A phenylalanine marked the middle of the binding site, with a hydrophobic helical surface on one side and a row of acidic residues on the other. It belonged to the target, a mitochondrial import inner membrane translocase subunit from Neoheterodontei, against which a series of nanobody variants was ranked.

Target sequence: MDFSSGSSGGFKNKDVESQLRAVQNEINMKLAMEKLQLATDKCFRKCVNKPGSSLDSYQQKCLANCTDRYFDAEELVSRSLLTRMQSEAGV

Starting nanobody: QVQLQESGGGLVQAGGSLKLSCTASGLTSSIQLMGWFRQIARKKREFVASIYTIIGLTNYLDSVKGRFIISRDDAKNTLYLQMNSLKPEDTAVYYCAAVNRLASSTKPERYDYWGQGTQVTVSS

Predicted starting complex, target first:
């Protein structure tokens, strides 16, 4: 792809940064979808023991609480790993 | 960078309805979680409702479940909160919030972007 050369090199650097940000966002959204699928699968198995056409209010609350705790626990683990890595690097 | 702007607040009689809007601008395609929080004077922000944007999974504060409906219009980058059967206890400043990662939806400290808030007053 040819970009216009009528501007300073800043346009080309900014365009590259924009393209990299778009690719990074696409990867991040794919990872988020996978995390959501895993969380909902685990929580569905925990909260819904009998197959049915709809969820009652207890099951719905169970799923909401379970998914919230799933992502809270994931964040806690991520912080613990970061803290350990920083300690090992001397920071 | 994400900027959020709420609108639709105001004064309403008990039993009435209001619809809040929150328009997002900036790098909105990266938003993975949005929510509504409210604050009554001198108290901490209380979770009201949330939506995981990728799959539309919603969560609600128990006291508003069945009365409030969170929804999103992807084309307009706008988050809504339909508030029905309003009670004086719902009087608060309502905040729109967002974050570019999956996180606990009910914890305000997990959200990176916040609007300025819109006042909702429910008279008895």
């Amino acid at each position: 792809m040819d970009f216009s050369s009528g501007s300073s090199g800043g346009f080309k650097n900014k365009d590259v940064e924009s393209q990299l940000r778009a690719v990074q966002n696409e990867i991040n959204m794919k990872l988020a979808m996978e995390k959501l699928q895993l969380a909902t699968d685990k929580c569905f198995r925990k909260c819904v023991n009998k197959p049915g056409s709809s969820l009652d209010s207890y099951q719905q609350k169970c799923l909401a609480n379970c998914t919230d705790r799933y992502f809270d626990a994931e964040e806690l683990v991520s912080r613990s790993l970061l803290t350990r890595m920083q300690s090992e690097a001397g920071v | 960078q994400v900027q959020l702007q709420e609108s639709g607040g105001g004064l309403v009689q008990a039993g009435g309805s209001l619809k809040l809007s929150c328009t997002a601008s900036g790098l909105t395609s990266s938003i993975q979680l949005m929510g509504w929080f409210r604050q009554i004077a001198r108290k901490k922000r209380e979770f009201v409702a949330s939506i995981y944007t990728i799959i539309g999974l919603t969560n609600y504060l128990d006291s508003v479940k069945g009365r409030f409906i969170i929804s999103r219009d992807d084309a307009k980058n706008t988050l809504y909160l339909q508030m029905n059967s309003l009670k004086p206890e719902d009087t608060a400043v309502y905040y729109c919030a967002a974050v570019n990662r999956l996180a606990s939806s009910t914890k305000p400290e997990r959200y990176d972007y916040w609007g300025q808030g819109t006042q909702v007053t429910v008279s008895s």

All structures and binding changes came from computational prediction, and none was measured in the laboratory. Residues were numbered sequentially along each chain, without an antibody numbering scheme, and every substitution was in the binder.

## Step 1: Q32N/L102F/R110K

Binder Q32 lay against target M29 and A32, L102 against target A32, K35, L36 and F71, and R110 formed salt bridges with target D72 and E75. Q32N/L102F/R110K merited attention because it was predicted to impair binding severely. The variant could not be placed reliably on the target, so contacts offered no explanation.

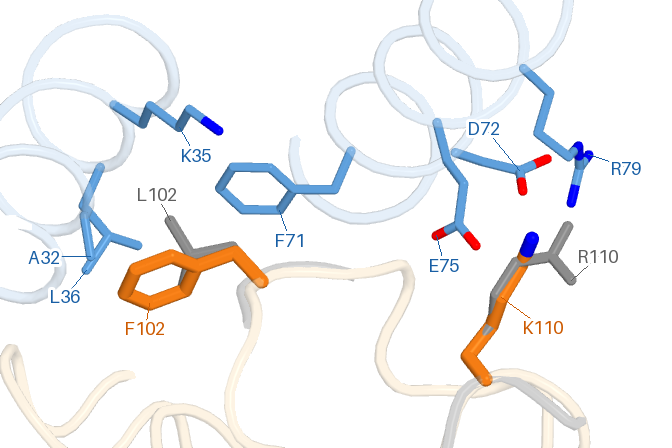
L102F and R110K overlaid on the earlier pose, with old side chains gray, new ones orange and target residues, including L36, F71 and E75, blue. Throughout, dashed lines are the polar contacts of just the one model drawn; some don't hold up in repeat predictions, and the text doesn't count them.

## Step 2: R101T/L102T/S104L

In CDR3, R101 paired with target E75, L102 occupied the hydrophobic patch, and S104 hydrogen-bonded to target D68. R101T/L102T/S104L was expected to weaken binding greatly. No dependable pose emerged, perhaps because a salt bridge and nonpolar surface were removed together.

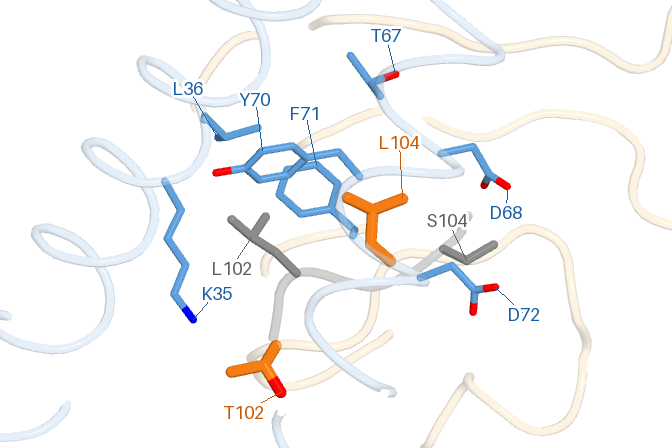
S104L and L102T overlaid on the earlier pose, near target L36, D68, F71 and D72.

## Step 3: S30I/Y52R

Binder S30 only grazed target N25 and M29, while Y52 in CDR2 rested on target L36 and F71. Predicted affinity after S30I/Y52R stood above that of the start, making this variant the running best. I30 packed against target M29, and R52 kept the contact with F71 while forming a salt bridge to target D68. Arginine plausibly suited this boundary by offering both a nonpolar stem and a charged tip, although neither substitution was tested alone.

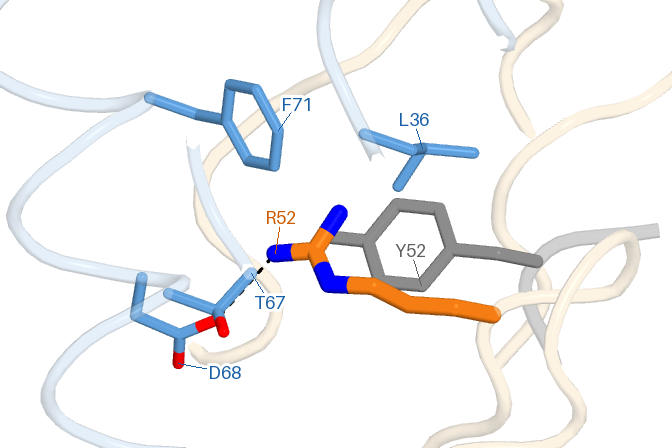
Y52R with target L36, T67, D68 and F71.

## Step 4: R52M/T58S

Binder R52 engaged target D68 and F71, whereas T58 scarcely reached target A64. The R52M/T58S variant was predicted to bind less avidly than the running best. M52 still met F71 and S58 remained marginal, which pointed to the lost salt bridge as the likelier cause.

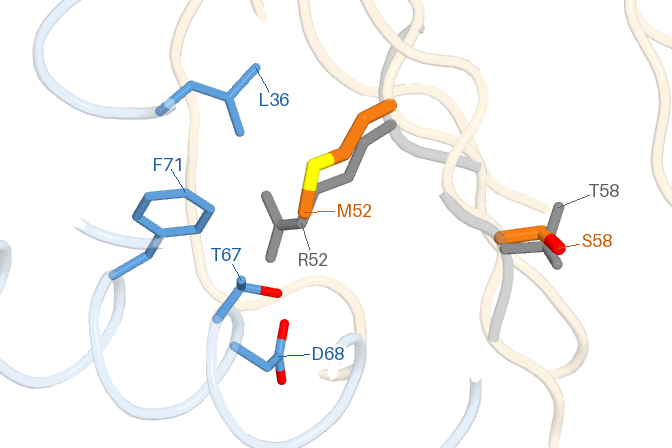
R52M and T58S with target L36, T67, D68 and F71.

## Step 5: N59G/L102K

N59 in CDR2 hydrogen-bonded to target K61 and touched A64, and L102 sat among target A32, K35, L36 and F71. In the N59G/L102K variant, modelled recognition was far poorer than in the running best. Its placement was uncertain, but a positive charge in a nonpolar patch beside target K35 was probably costly, as the loss of the N59 amide may also have been.

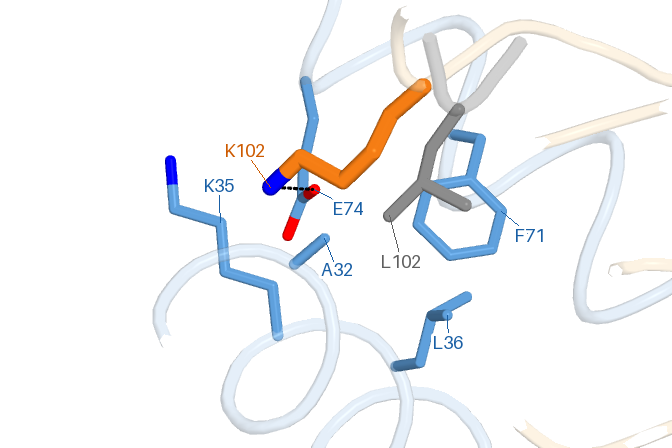
L102K with target A32, K35, L36, F71 and E74.

## Step 6: L102V/S105G

Near L102 and its hydrophobic patch, binder S105 held target D68 through both backbone and side chain. Computed binding under L102V/S105G was roughly preserved, and the running best was retained. V102 kept target A32, L36 and F71 but not K35, and G105 kept the backbone hydrogen bond. A smaller aliphatic residue apparently sufficed here, and the serine hydroxyl seemed dispensable.

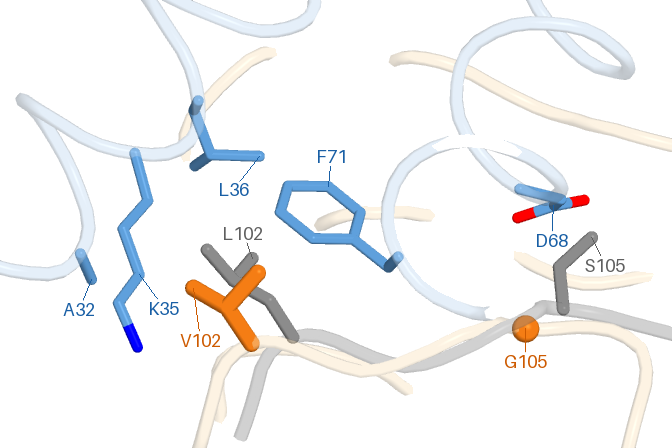
L102V and S105G with target A32, K35, L36, D68 and F71.

## Step 7: I31L/I54V/S104G

Binder I31 had no steady partner, I54 touched target M29, M33 and L36, and S104 by now only brushed target D68, F71 and D72. I31L/I54V/S104G deserved notice because it improved predicted binding, and it was carried forward. V54 lost M29 and L31 stayed out of steady contact, but the G104 backbone hydrogen-bonded to target D72, and binder A103 settled against target F71 and E75. A closer fit of CDR3 may have explained the gain, though no substitution was isolated.

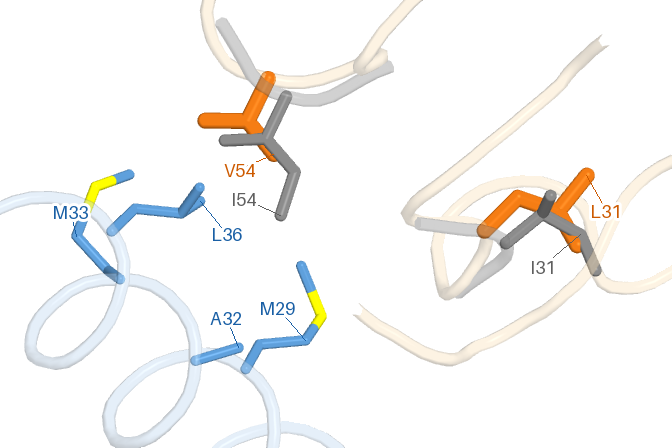
I54V and I31L with target M29, A32, M33 and L36.

## Step 8: L57F/L102S

L57 in CDR2 lay along target L63, A64 and T67, while L102 covered the patch around target L36. L57F/L102S was expected to weaken binding sharply. No trustworthy complex resulted; serine may have been too small and polar for the patch, or phenylalanine too bulky for its site.

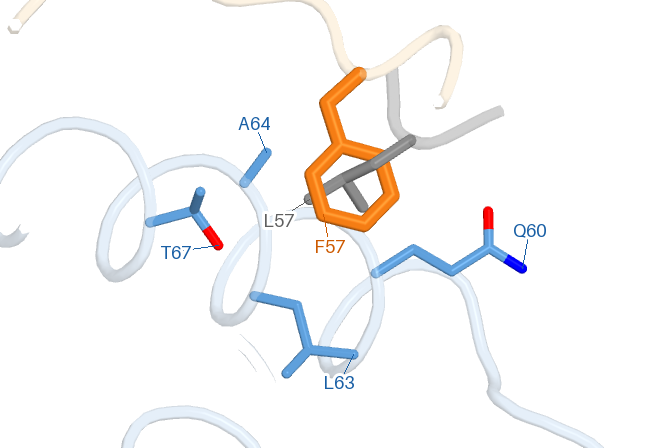
L57F with target Q60, L63, A64 and T67.

## Step 9: R52Y/N59L/L102V

Binder R52 contacted target T67, D68 and F71, N59 hydrogen-bonded to target K61 and D68, and L102 held its usual patch. Predicted affinity after R52Y/N59L/L102V stood far below that of the running best. The pose was unresolved, but since V102 had been tolerated in step 6, removing polar partners of target D68 was the more plausible cause.

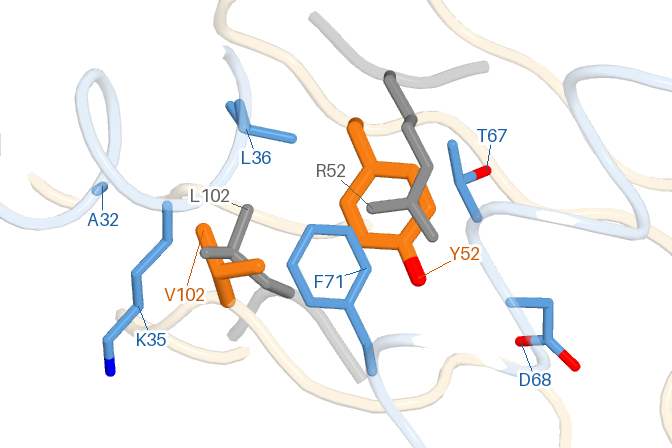
L102V and R52Y with target A32, L36, D68 and F71.

## Step 10: Q32I/R52K/S105Y

Binder Q32 lightly touched target A32 and L36, while R52 and S105 both engaged target D68. The Q32I/R52K/S105Y variant was predicted to bind much less avidly than the running best and had no reliable pose. Keeping a positive charge at position 52 did not protect this combination, although the accompanying substitutions prevented a verdict on lysine itself.

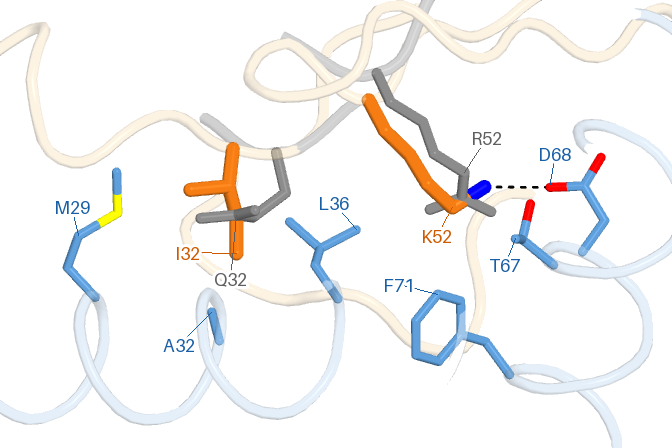
R52K and Q32I with target A32, L36, D68 and F71.

## Step 11: R101N/R110Y

R101 and R110 in CDR3 both formed salt bridges with target E75, with R110 also close to the like-charged target R79. In the R101N/R110Y variant, computed recognition was much poorer than in the running best. Its contacts could not be established, but leaving E75 without these positive partners probably outweighed any relief of repulsion.

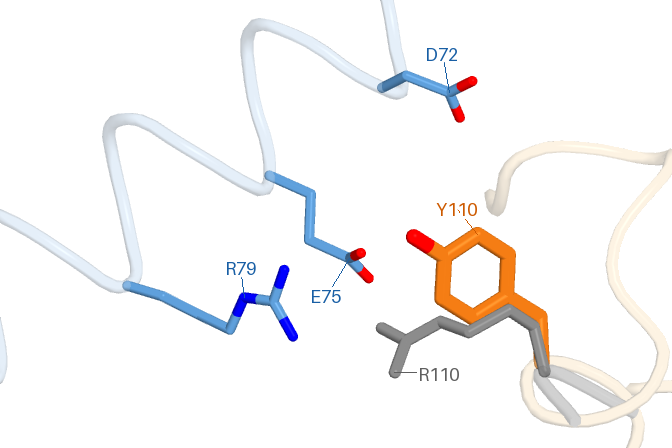
R110Y overlaid on the earlier pose, near target D72, E75 and R79.

## Step 12: S29T/R110F

S29 in CDR1 just reached target M29, and R110 paired with target E75. Modelled binding under S29T/R110F was strongly impaired. T29 remained peripheral, while F110 lay against target D72, E75 and R79. An aromatic ring seemed a poor replacement for a salt bridge on so charged a surface.

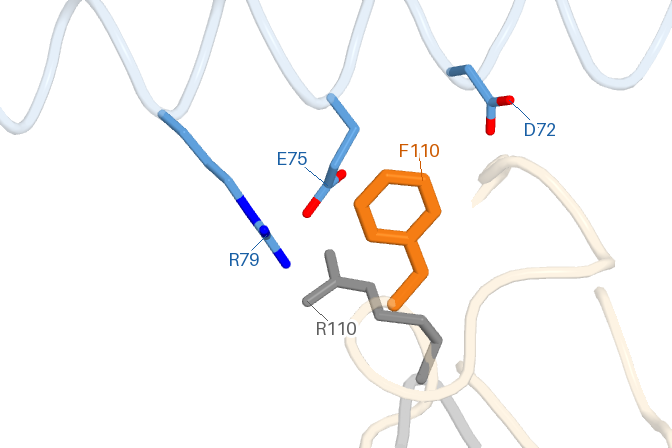
R110F with target D72, E75 and R79.

## Step 13: S29W/I30H/G104H

Binder S29 skimmed target M29, I30 touched target N25, and the G104 backbone bonded to target D72. S29W/I30H/G104H was of interest because it hardly moved predicted binding, and it was not adopted. W29 found no steady partner, H30 brushed target M29, and H104 rested on target D68 and D72. These positions appeared permissive, so glycine was probably not essential at 104.

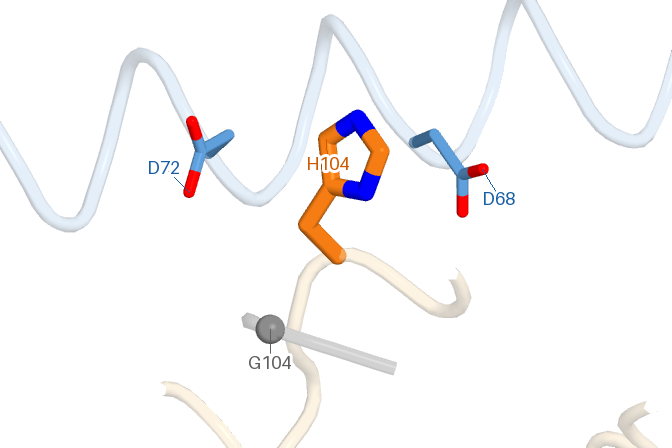
G104H with target D68 and D72.

## Step 14: V54I/L57M

In CDR2, V54 contacted target M33 and L36, and L57 contacted target L63, A64 and T67. V54I/L57M was expected to improve binding and became the running best. The restored I54 met target M29 and L36, binder I55 regained L36, and M57 kept only T67. Better hydrophobic fit was possible, but the contacts did not clearly explain the gain, and the reverse exchange at 54 had also accompanied an improvement.

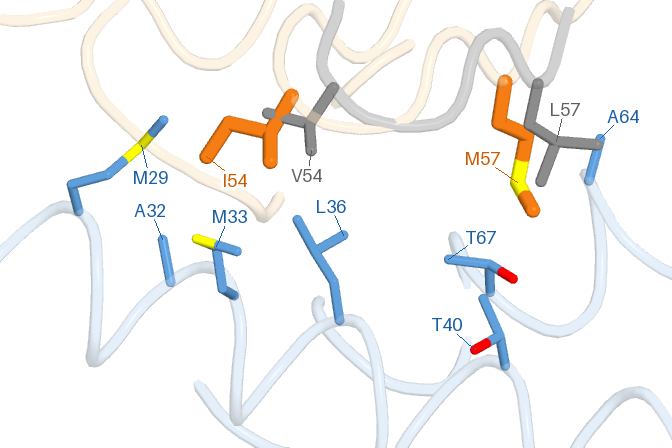
L57M and V54I with target M29, M33, L36, A64 and T67.

## Step 15: Q32L/R52Y/L102F

Binder Q32 was marginally in contact with target A32, R52 engaged target T67, D68 and F71, and L102 touched target K35, L36 and F71. Computed affinity after Q32L/R52Y/L102F stood far below that of the running best. No credible pose was found. Tyrosine could not supply the salt bridge, and phenylalanine may have crowded the patch, here as in step 1.

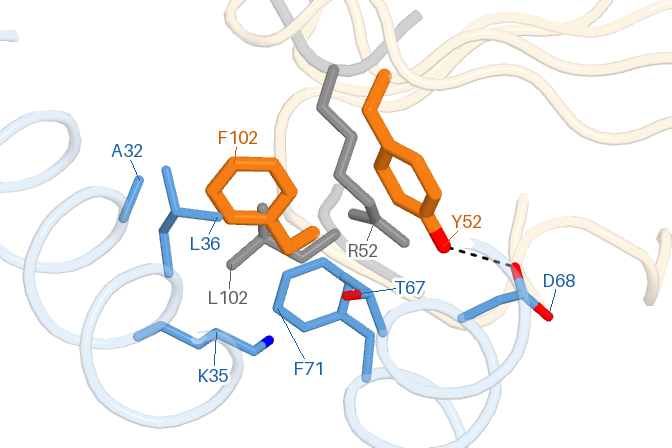
L102F and R52Y with target K35, L36, D68 and F71.

## Step 16: M57I/A103G

Binder M57 leaned on target T67, and A103 on target F71 and E75. The M57I/A103G variant was predicted to bind far less avidly than the running best. I57 touched target A64 instead, G103 made only glancing contacts, and binder R52 lost T67. The missing methyl group, a looser loop or the branching of isoleucine could each have contributed.

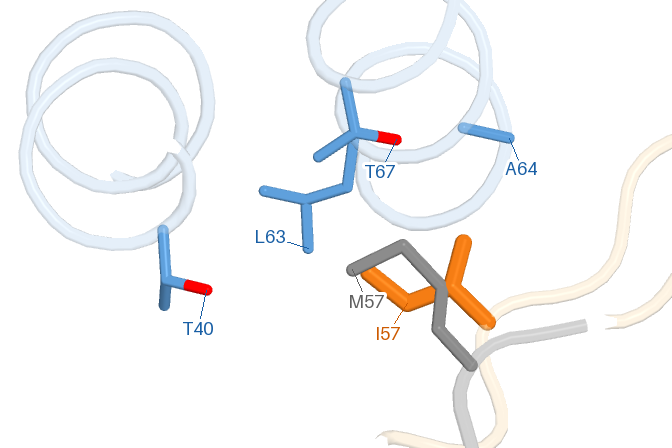
M57I with target T40, L63, A64 and T67.

## The resulting design and its interface

The best design overall came from step 14 and differed from the start by S30I/I31L/Y52R/L57M/S104G. Its predicted binding was far better than that of the start, although the interface was modelled with only moderate confidence.

Final nanobody: QVQLQESGGGLVQAGGSLKLSCTASGLTSILQLMGWFRQIARKKREFVASIRTIIGMTNYLDSVKGRFIISRDDAKNTLYLQMNSLKPEDTAVYYCAAVNRLAGSTKPERYDYWGQGTQVTVSS

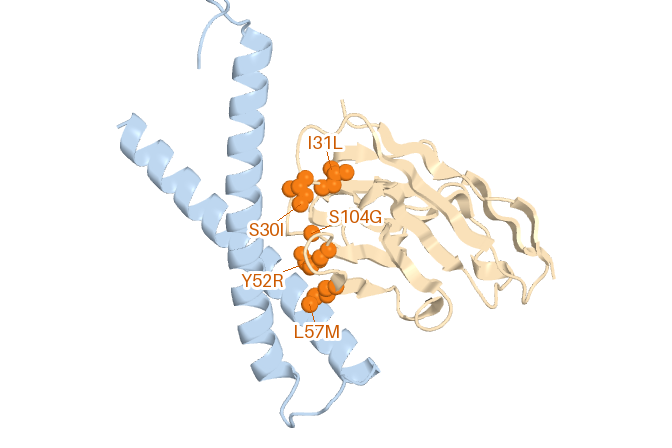
The final complex, with the target pale blue, the binder pale orange and side chains differing from the start as orange spheres.

The predictions favored a binder that matched the chemistry on both sides of target F71. On the nonpolar side, this meant isoleucines at binder positions 54 and 55 against target L36, and leucine at 102, where valine was once tolerated. Binder A103 fitted against F71 itself, and M57 against target T67. On the acidic side, the favored binder residues were R52 and the hydrogen-bonding N59 facing target D68, and R101 and R110 facing target E75. Binder K107 and D62 added salt bridges to target D72 and K61, respectively, but were never varied.

Binder positions 29, 30 and 104 appeared to leave room for variation. The predictions disfavored variants that removed the arginines or N59, put polar, charged or aromatic side chains at 102, or combined I57 with G103. Because substitutions always came in groups, these preferences remained inferences, best supported where they recurred, at positions 52, 102 and 110.